Side-chain swaps in a nanobody against an HNH endonuclease

The target is a bacterial HNH endonuclease, or possibly one domain of it.

Target sequence: MAMARHKSRRDFLTGEDFLKAEREKARKLRQTKWWRRKCASGICYYCGRKFKPSELTMDHLIPLAQGGKSVRENLVPACKECNNKKKYLMPWEWDEYLARLKGGTNES

Starting nanobody sequence: QVQLQESGGGLVQAGGSLRLSCAASGNISSILAVGWYRQAPGKEREFVAGIYGSITKYADSVKGRFTISRDNAKNTVYLQMNSLKPEDTAVYYCAAYIDRGGLKYWGQGTQVTVSS

The site combines helical target residues (K86, P91, W92, W94, D95, L98) with loop residues (Y45, Y46, L61, I62, P63, Q66, L89, M90, E107, S108). Numbering runs sequentially along each chain and follows no antibody scheme. Every structure and binding verdict here comes from computation, not measurement. Each step changes the best design so far, beginning with a nanobody that the model cannot place reliably on the target.

Step 1. The swap L32R puts a positive charge in CDR1, where the leucine has no dependable contacts. Checked in silico, it looks like a wash. The placement stays uncertain, and we keep the starting design.

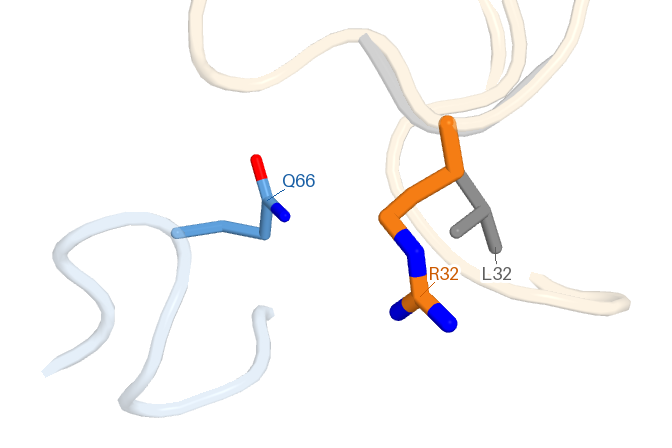
L32R near target Q66, with the old binder laid onto the new pose, the old side chain in gray, the new one in orange and target residues in blue. These views use one predicted model apiece and draw its polar contacts as dashes; the text follows the consensus of the predictions, so the two can differ.

Step 2. Y52E in CDR2 and K104D in CDR3 introduce acids at positions with no known partners. Predicted binding worsens. Without a trustworthy pose we cannot say why, and both swaps are dropped.

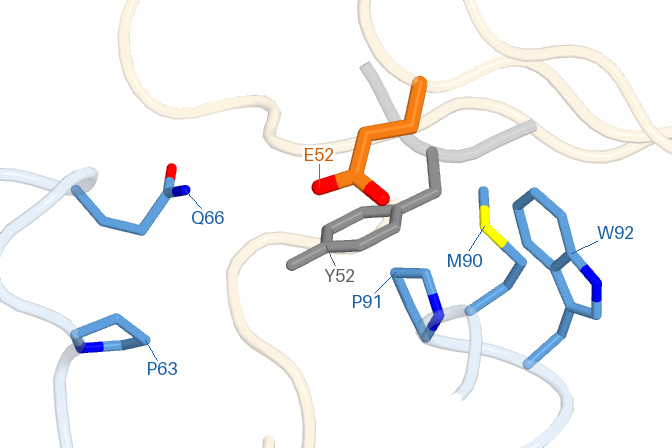
Y52E beside target P63, Q66, M90, P91 and W92.

Step 3. R100L and K104Y remove positive charges from CDR3, again with no established contacts. It seems from the prediction that this variant binds less strongly than the start. Its position is still unresolved, so we set it aside unexplained.

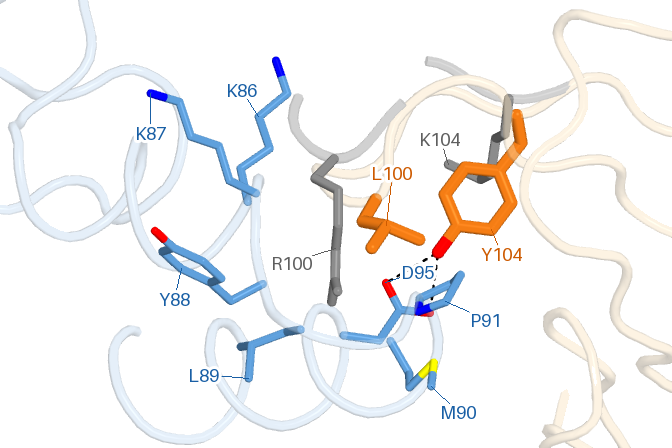
R100L and K104Y near target K86 to P91 and D95, with the old binder laid onto the new pose.

Step 4. G50S in CDR2 and Y97W in CDR3 enlarge residues whose partners are also unknown. In silico, the pair looks like a downgrade. No clear pose emerges to separate their effects, and the starting design stays.

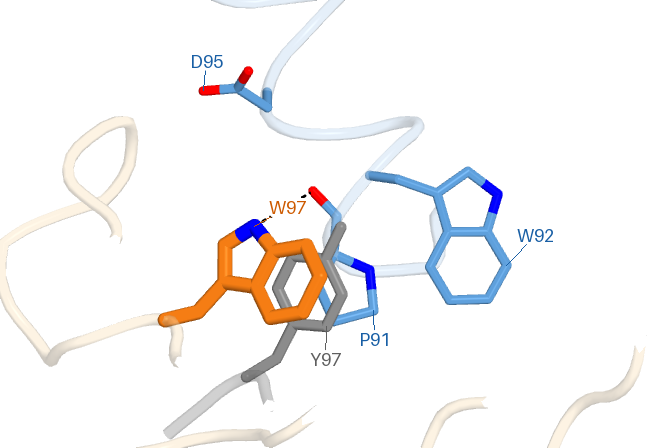
Y97W beside target P91, W92 and D95.

Step 5. I51Y replaces a CDR2 isoleucine, with no assignable contacts, by an aromatic residue. Predicted binding improves greatly, and this becomes the best design so far. The nanobody now has a credible pose, yet Y51 only grazes target W92. So light a contact does not explain the gain; the swap may instead influence how CDR2 sits.

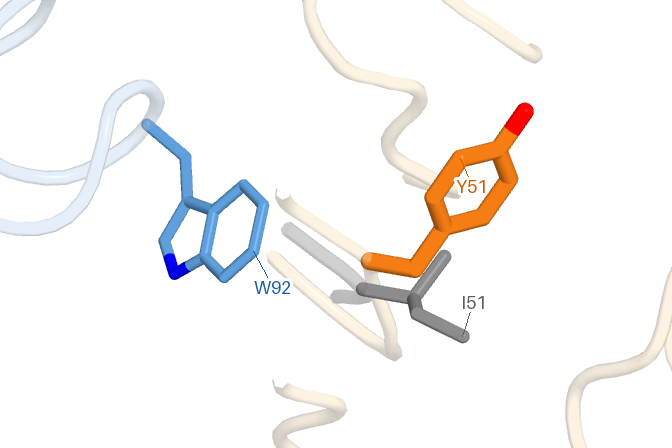
I51Y beside target W92.

Step 6. R100M changes a CDR3 arginine that lies against target L61, P63, K86, P91 and W94. Its side chain hydrogen-bonds to the backbone of K86 and L89, with its charge close to that of K86. The variant is predicted to bind more strongly, and we carry it forward. Methionine gives up those side-chain bonds but keeps the packing and its own backbone hydrogen bonds to L61 and W94. It probably helps by filling the same space without repelling the target's lysine.

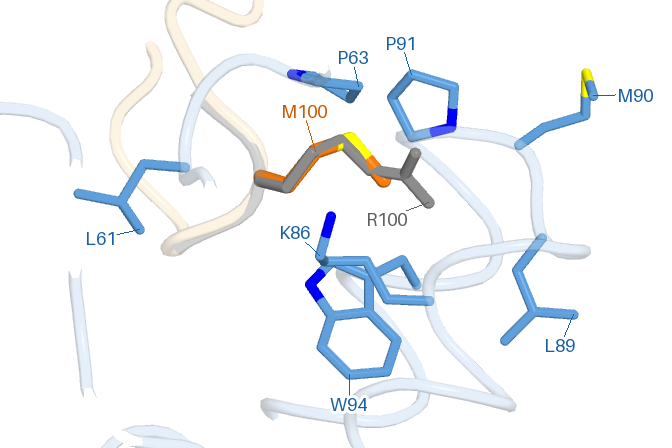
R100M among target L61, P63, K86, L89, M90, P91 and W94.

Step 7. I55Q makes a CDR2 residue resting on target M90 polar. The computed result looks like a wash, so the swap is not kept. Glutamine rests on M90 too, suggesting that this contact does not require a fully hydrophobic side chain.

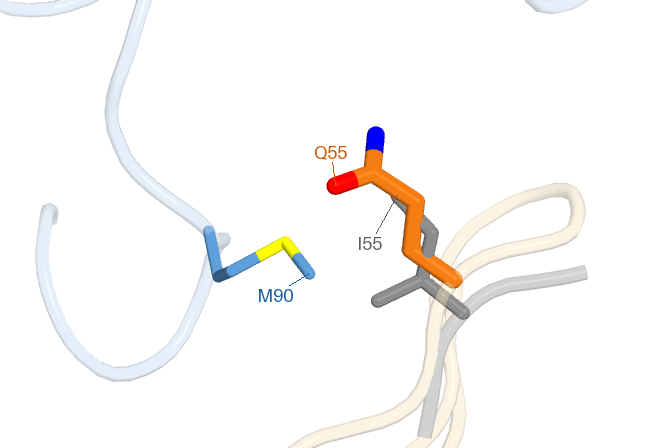
I55Q beside target M90.

Step 8. M100I changes the CDR3 methionine nestled among target L61, P63, K86, P91 and W94. Predicted binding worsens sharply, and we keep methionine. The model can no longer settle on a pose. Isoleucine is hydrophobic too, but it is shorter and branches next to the backbone, so it may fit poorly where the flexible arginine and methionine both fit.

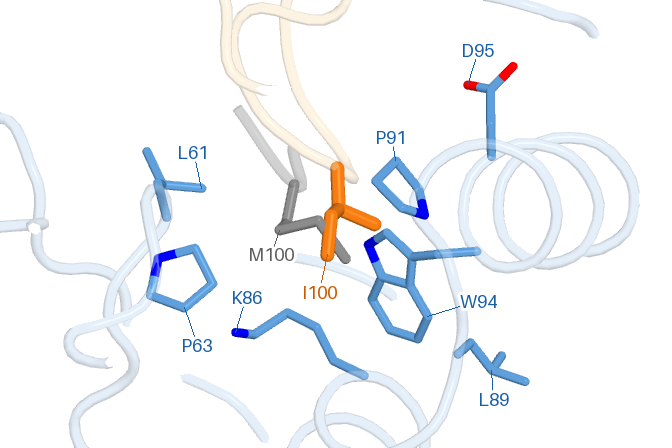
M100I near target L61, P63, K86, P91 and W94, with the variant laid onto the earlier design's pose.

Step 9. Y52F removes the hydroxyl from a CDR2 ring lying against target Q66, M90, P91 and W92. G101A adds a methyl to a CDR3 glycine that skims target Y45, Y46 and L61. The variant seems, by prediction, to bind less strongly, and is dropped. F52 keeps the same partners and A101 packs against Y45 and L61, so the contacts offer no clear explanation. Either the hydroxyl or glycine's flexibility could matter.

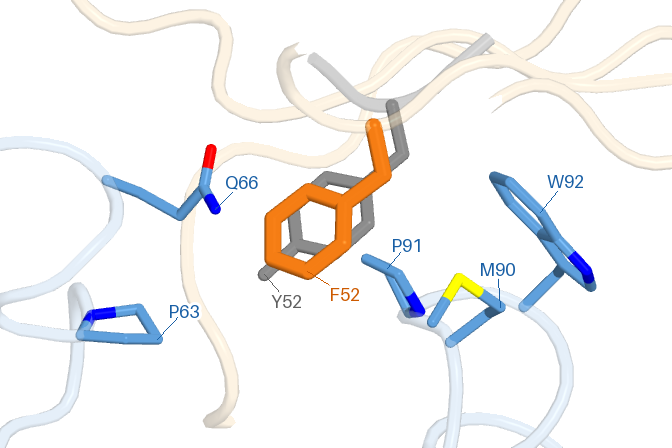
Y52F beside target P63, Q66, M90, P91 and W92.

Step 10. Y52I removes that same ring, while K57F replaces a CDR2 lysine lying along target M90 and W92. In silico, this looks like a major downgrade, and neither swap is kept. The pose becomes unreliable. Both changes disturb packing on the same target patch, and we cannot divide the blame.

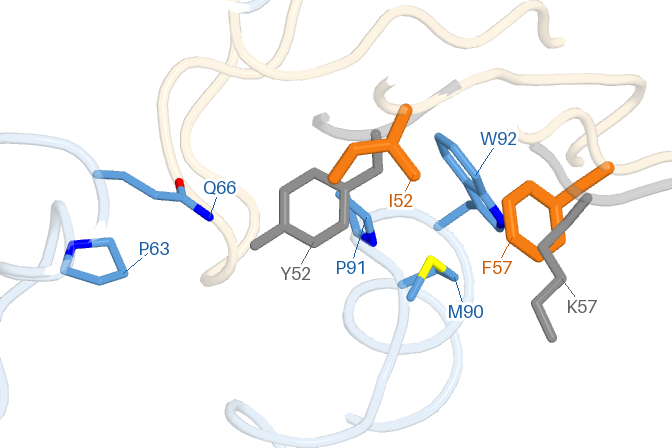
Y52I and K57F near target P63, Q66, M90, P91 and W92.

Step 11. L32I reshapes a CDR1 leucine that contacts target P63 and Q66, and M100I again replaces the methionine beside target K86 and W94. Predicted binding falls steeply, so we discard the pair. No dependable pose remains. M100I does this alone in step 8, so we learn little about L32I.

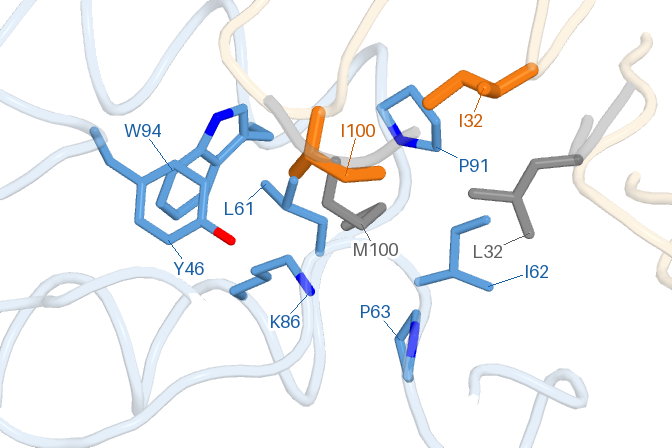
M100I and L32I near target L61, I62, P63, K86, P91 and W94.

Step 12. In CDR3, D99F replaces an aspartate against target L61, and G102Q replaces a glycine that brushes target D95. The variant is predicted to bind far less strongly and is dropped. Its placement is uncertain. Added bulk on either side of binder M100 may distort the loop, though neither swap is tested alone.

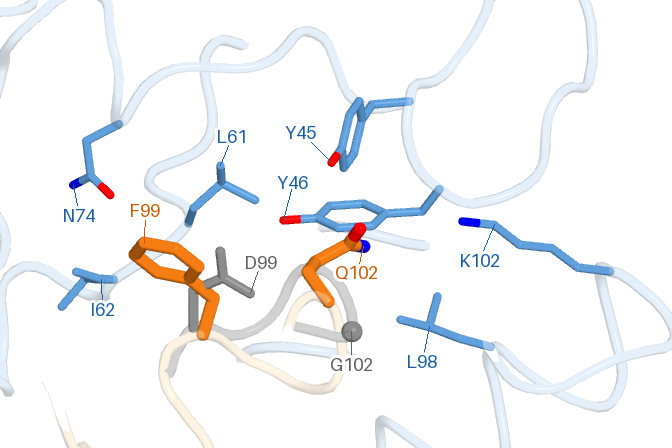
D99F and G102Q near target Y45, Y46, L61, I62 and L98, with the variant laid onto the earlier design's pose.

Step 13. Y52E, now alone, replaces the CDR2 ring covering target Q66, M90, P91 and W92. Checked in silico, it looks like a severe downgrade, and tyrosine stays. The defined pose is lost. This mostly nonpolar patch probably favors a broad ring over a charge, consistent with the pose surviving in the F52 variant but not the I52 one.

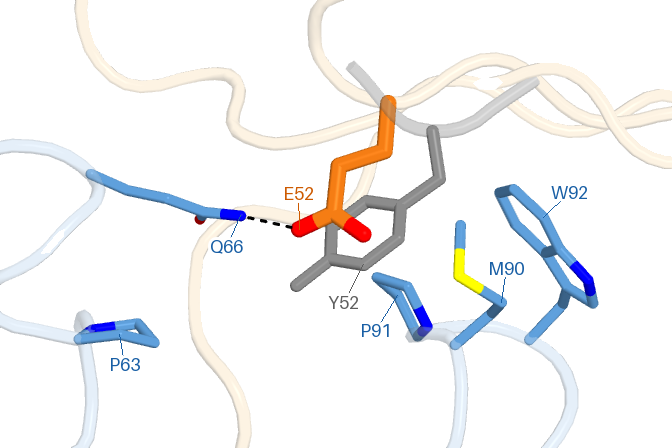
Y52E beside target P63, Q66, M90, P91 and W92.

Step 14. I55Q, at the contact with target M90, is paired with Y97W, at a CDR3 tyrosine lying against target P91, W92 and D95. Predicted binding improves, and both swaps are carried forward. Q55 still touches M90, while W97 keeps the tyrosine's partners and gains a hydrogen bond to D95. Since I55Q alone makes little difference in step 7, tryptophan is the likelier contributor, offering a larger ring and an NH donor.

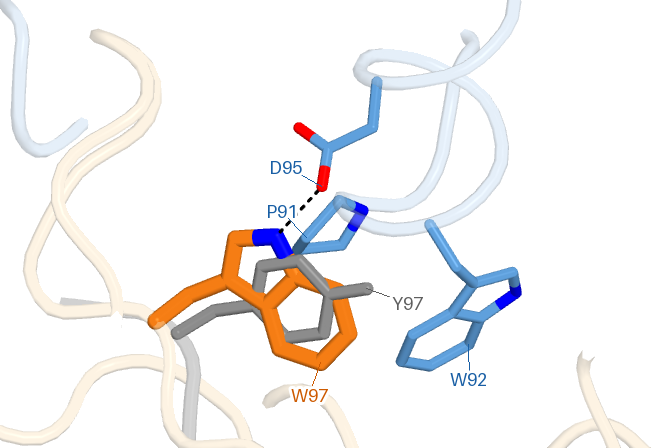
Y97W beside target P91, W92 and D95.

Step 15. Y51N in CDR2 and I98P in CDR3 change residues that only brush target W92 and I62, respectively. The variant is expected to bind more strongly and becomes the best design so far. Both contacts remain faint and do not explain the gain. Proline might stiffen CDR3, but neither swap is isolated. Evidently this design does not need a ring at position 51.

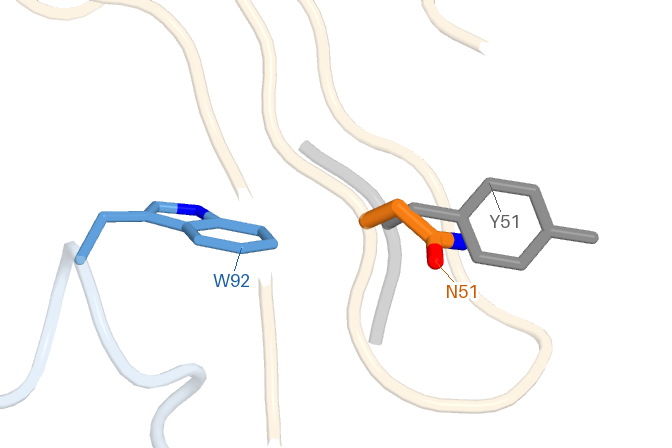
Y51N beside target W92.

Step 16. G50S adds a small side chain to a CDR2 glycine at the edge of target W92. In silico, it looks like a large downgrade, and glycine stays. Serine now presses on W92, but the binder's framework F47 and CDR2 K57 lose their packing against that ring. The added atoms probably take up room W92 needs, which might also bear on step 4.

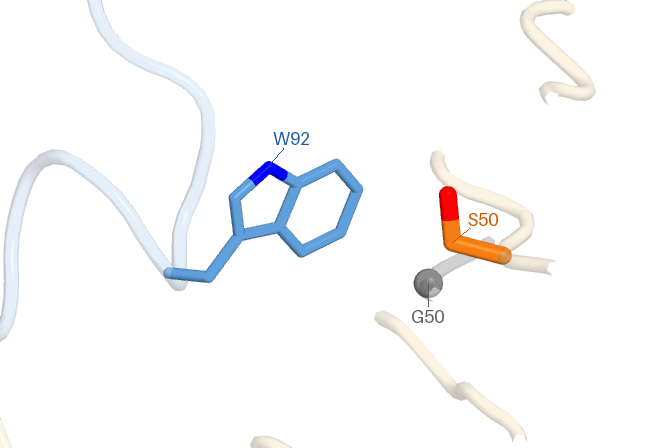
G50S beside target W92.

Step 17. V34P replaces a CDR1 valine that lightly touches target W92. Predicted binding worsens greatly, and valine stays. Proline makes the same faint contact, so the cause may lie within the nanobody: proline lacks a backbone NH and could disrupt the strand supporting CDR1.

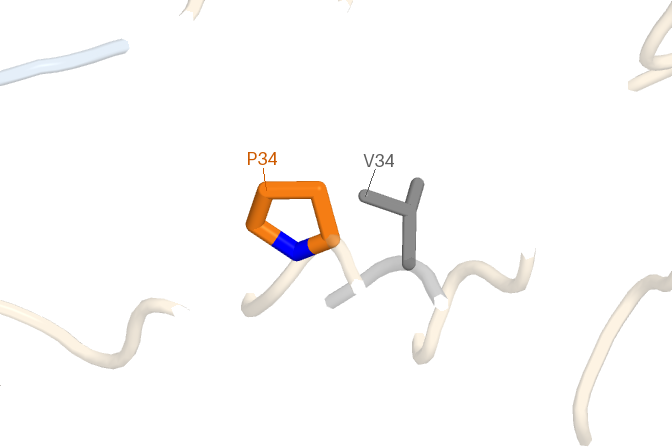
V34P, with no target residue close enough to be drawn.

The best design overall comes from step 15 and carries I51N, I55Q, Y97W, I98P and R100M. It has a confidently modelled interface and is predicted to bind far better than the start.

Final sequence: QVQLQESGGGLVQAGGSLRLSCAASGNISSILAVGWYRQAPGKEREFVAGNYGSQTKYADSVKGRFTISRDNAKNTVYLQMNSLKPEDTAVYYCAAWPDMGGLKYWGQGTQVTVSS

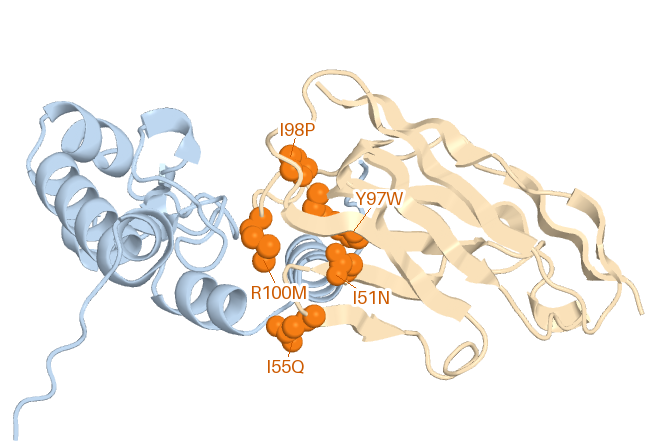
The final complex, with the target in pale blue, the binder in pale orange and side chains that differ from the start as orange spheres.

What does this target want? The predictions favor a binder that wraps target P91 and W92 with aromatic residues: Y52, W97 and framework F47. Binder W97 also hydrogen-bonds to target D95, with which binder K104 forms a salt bridge. At binder position 100 they favor a long, unbranched, uncharged side chain against target P63, K86, P91 and W94, with backbone hydrogen bonds to L61 and W94. Around this core, binder L32 meets P63 and Q66, A33 meets P91, K57 meets W92, and D99 meets L61. Position 55, against M90, accepts isoleucine or glutamine.

The predictions argue against isoleucine or a positive charge at binder position 100, an acid at 52, proline at 34, and even a small side chain at 50, where glycine appears to leave room for the target's W92.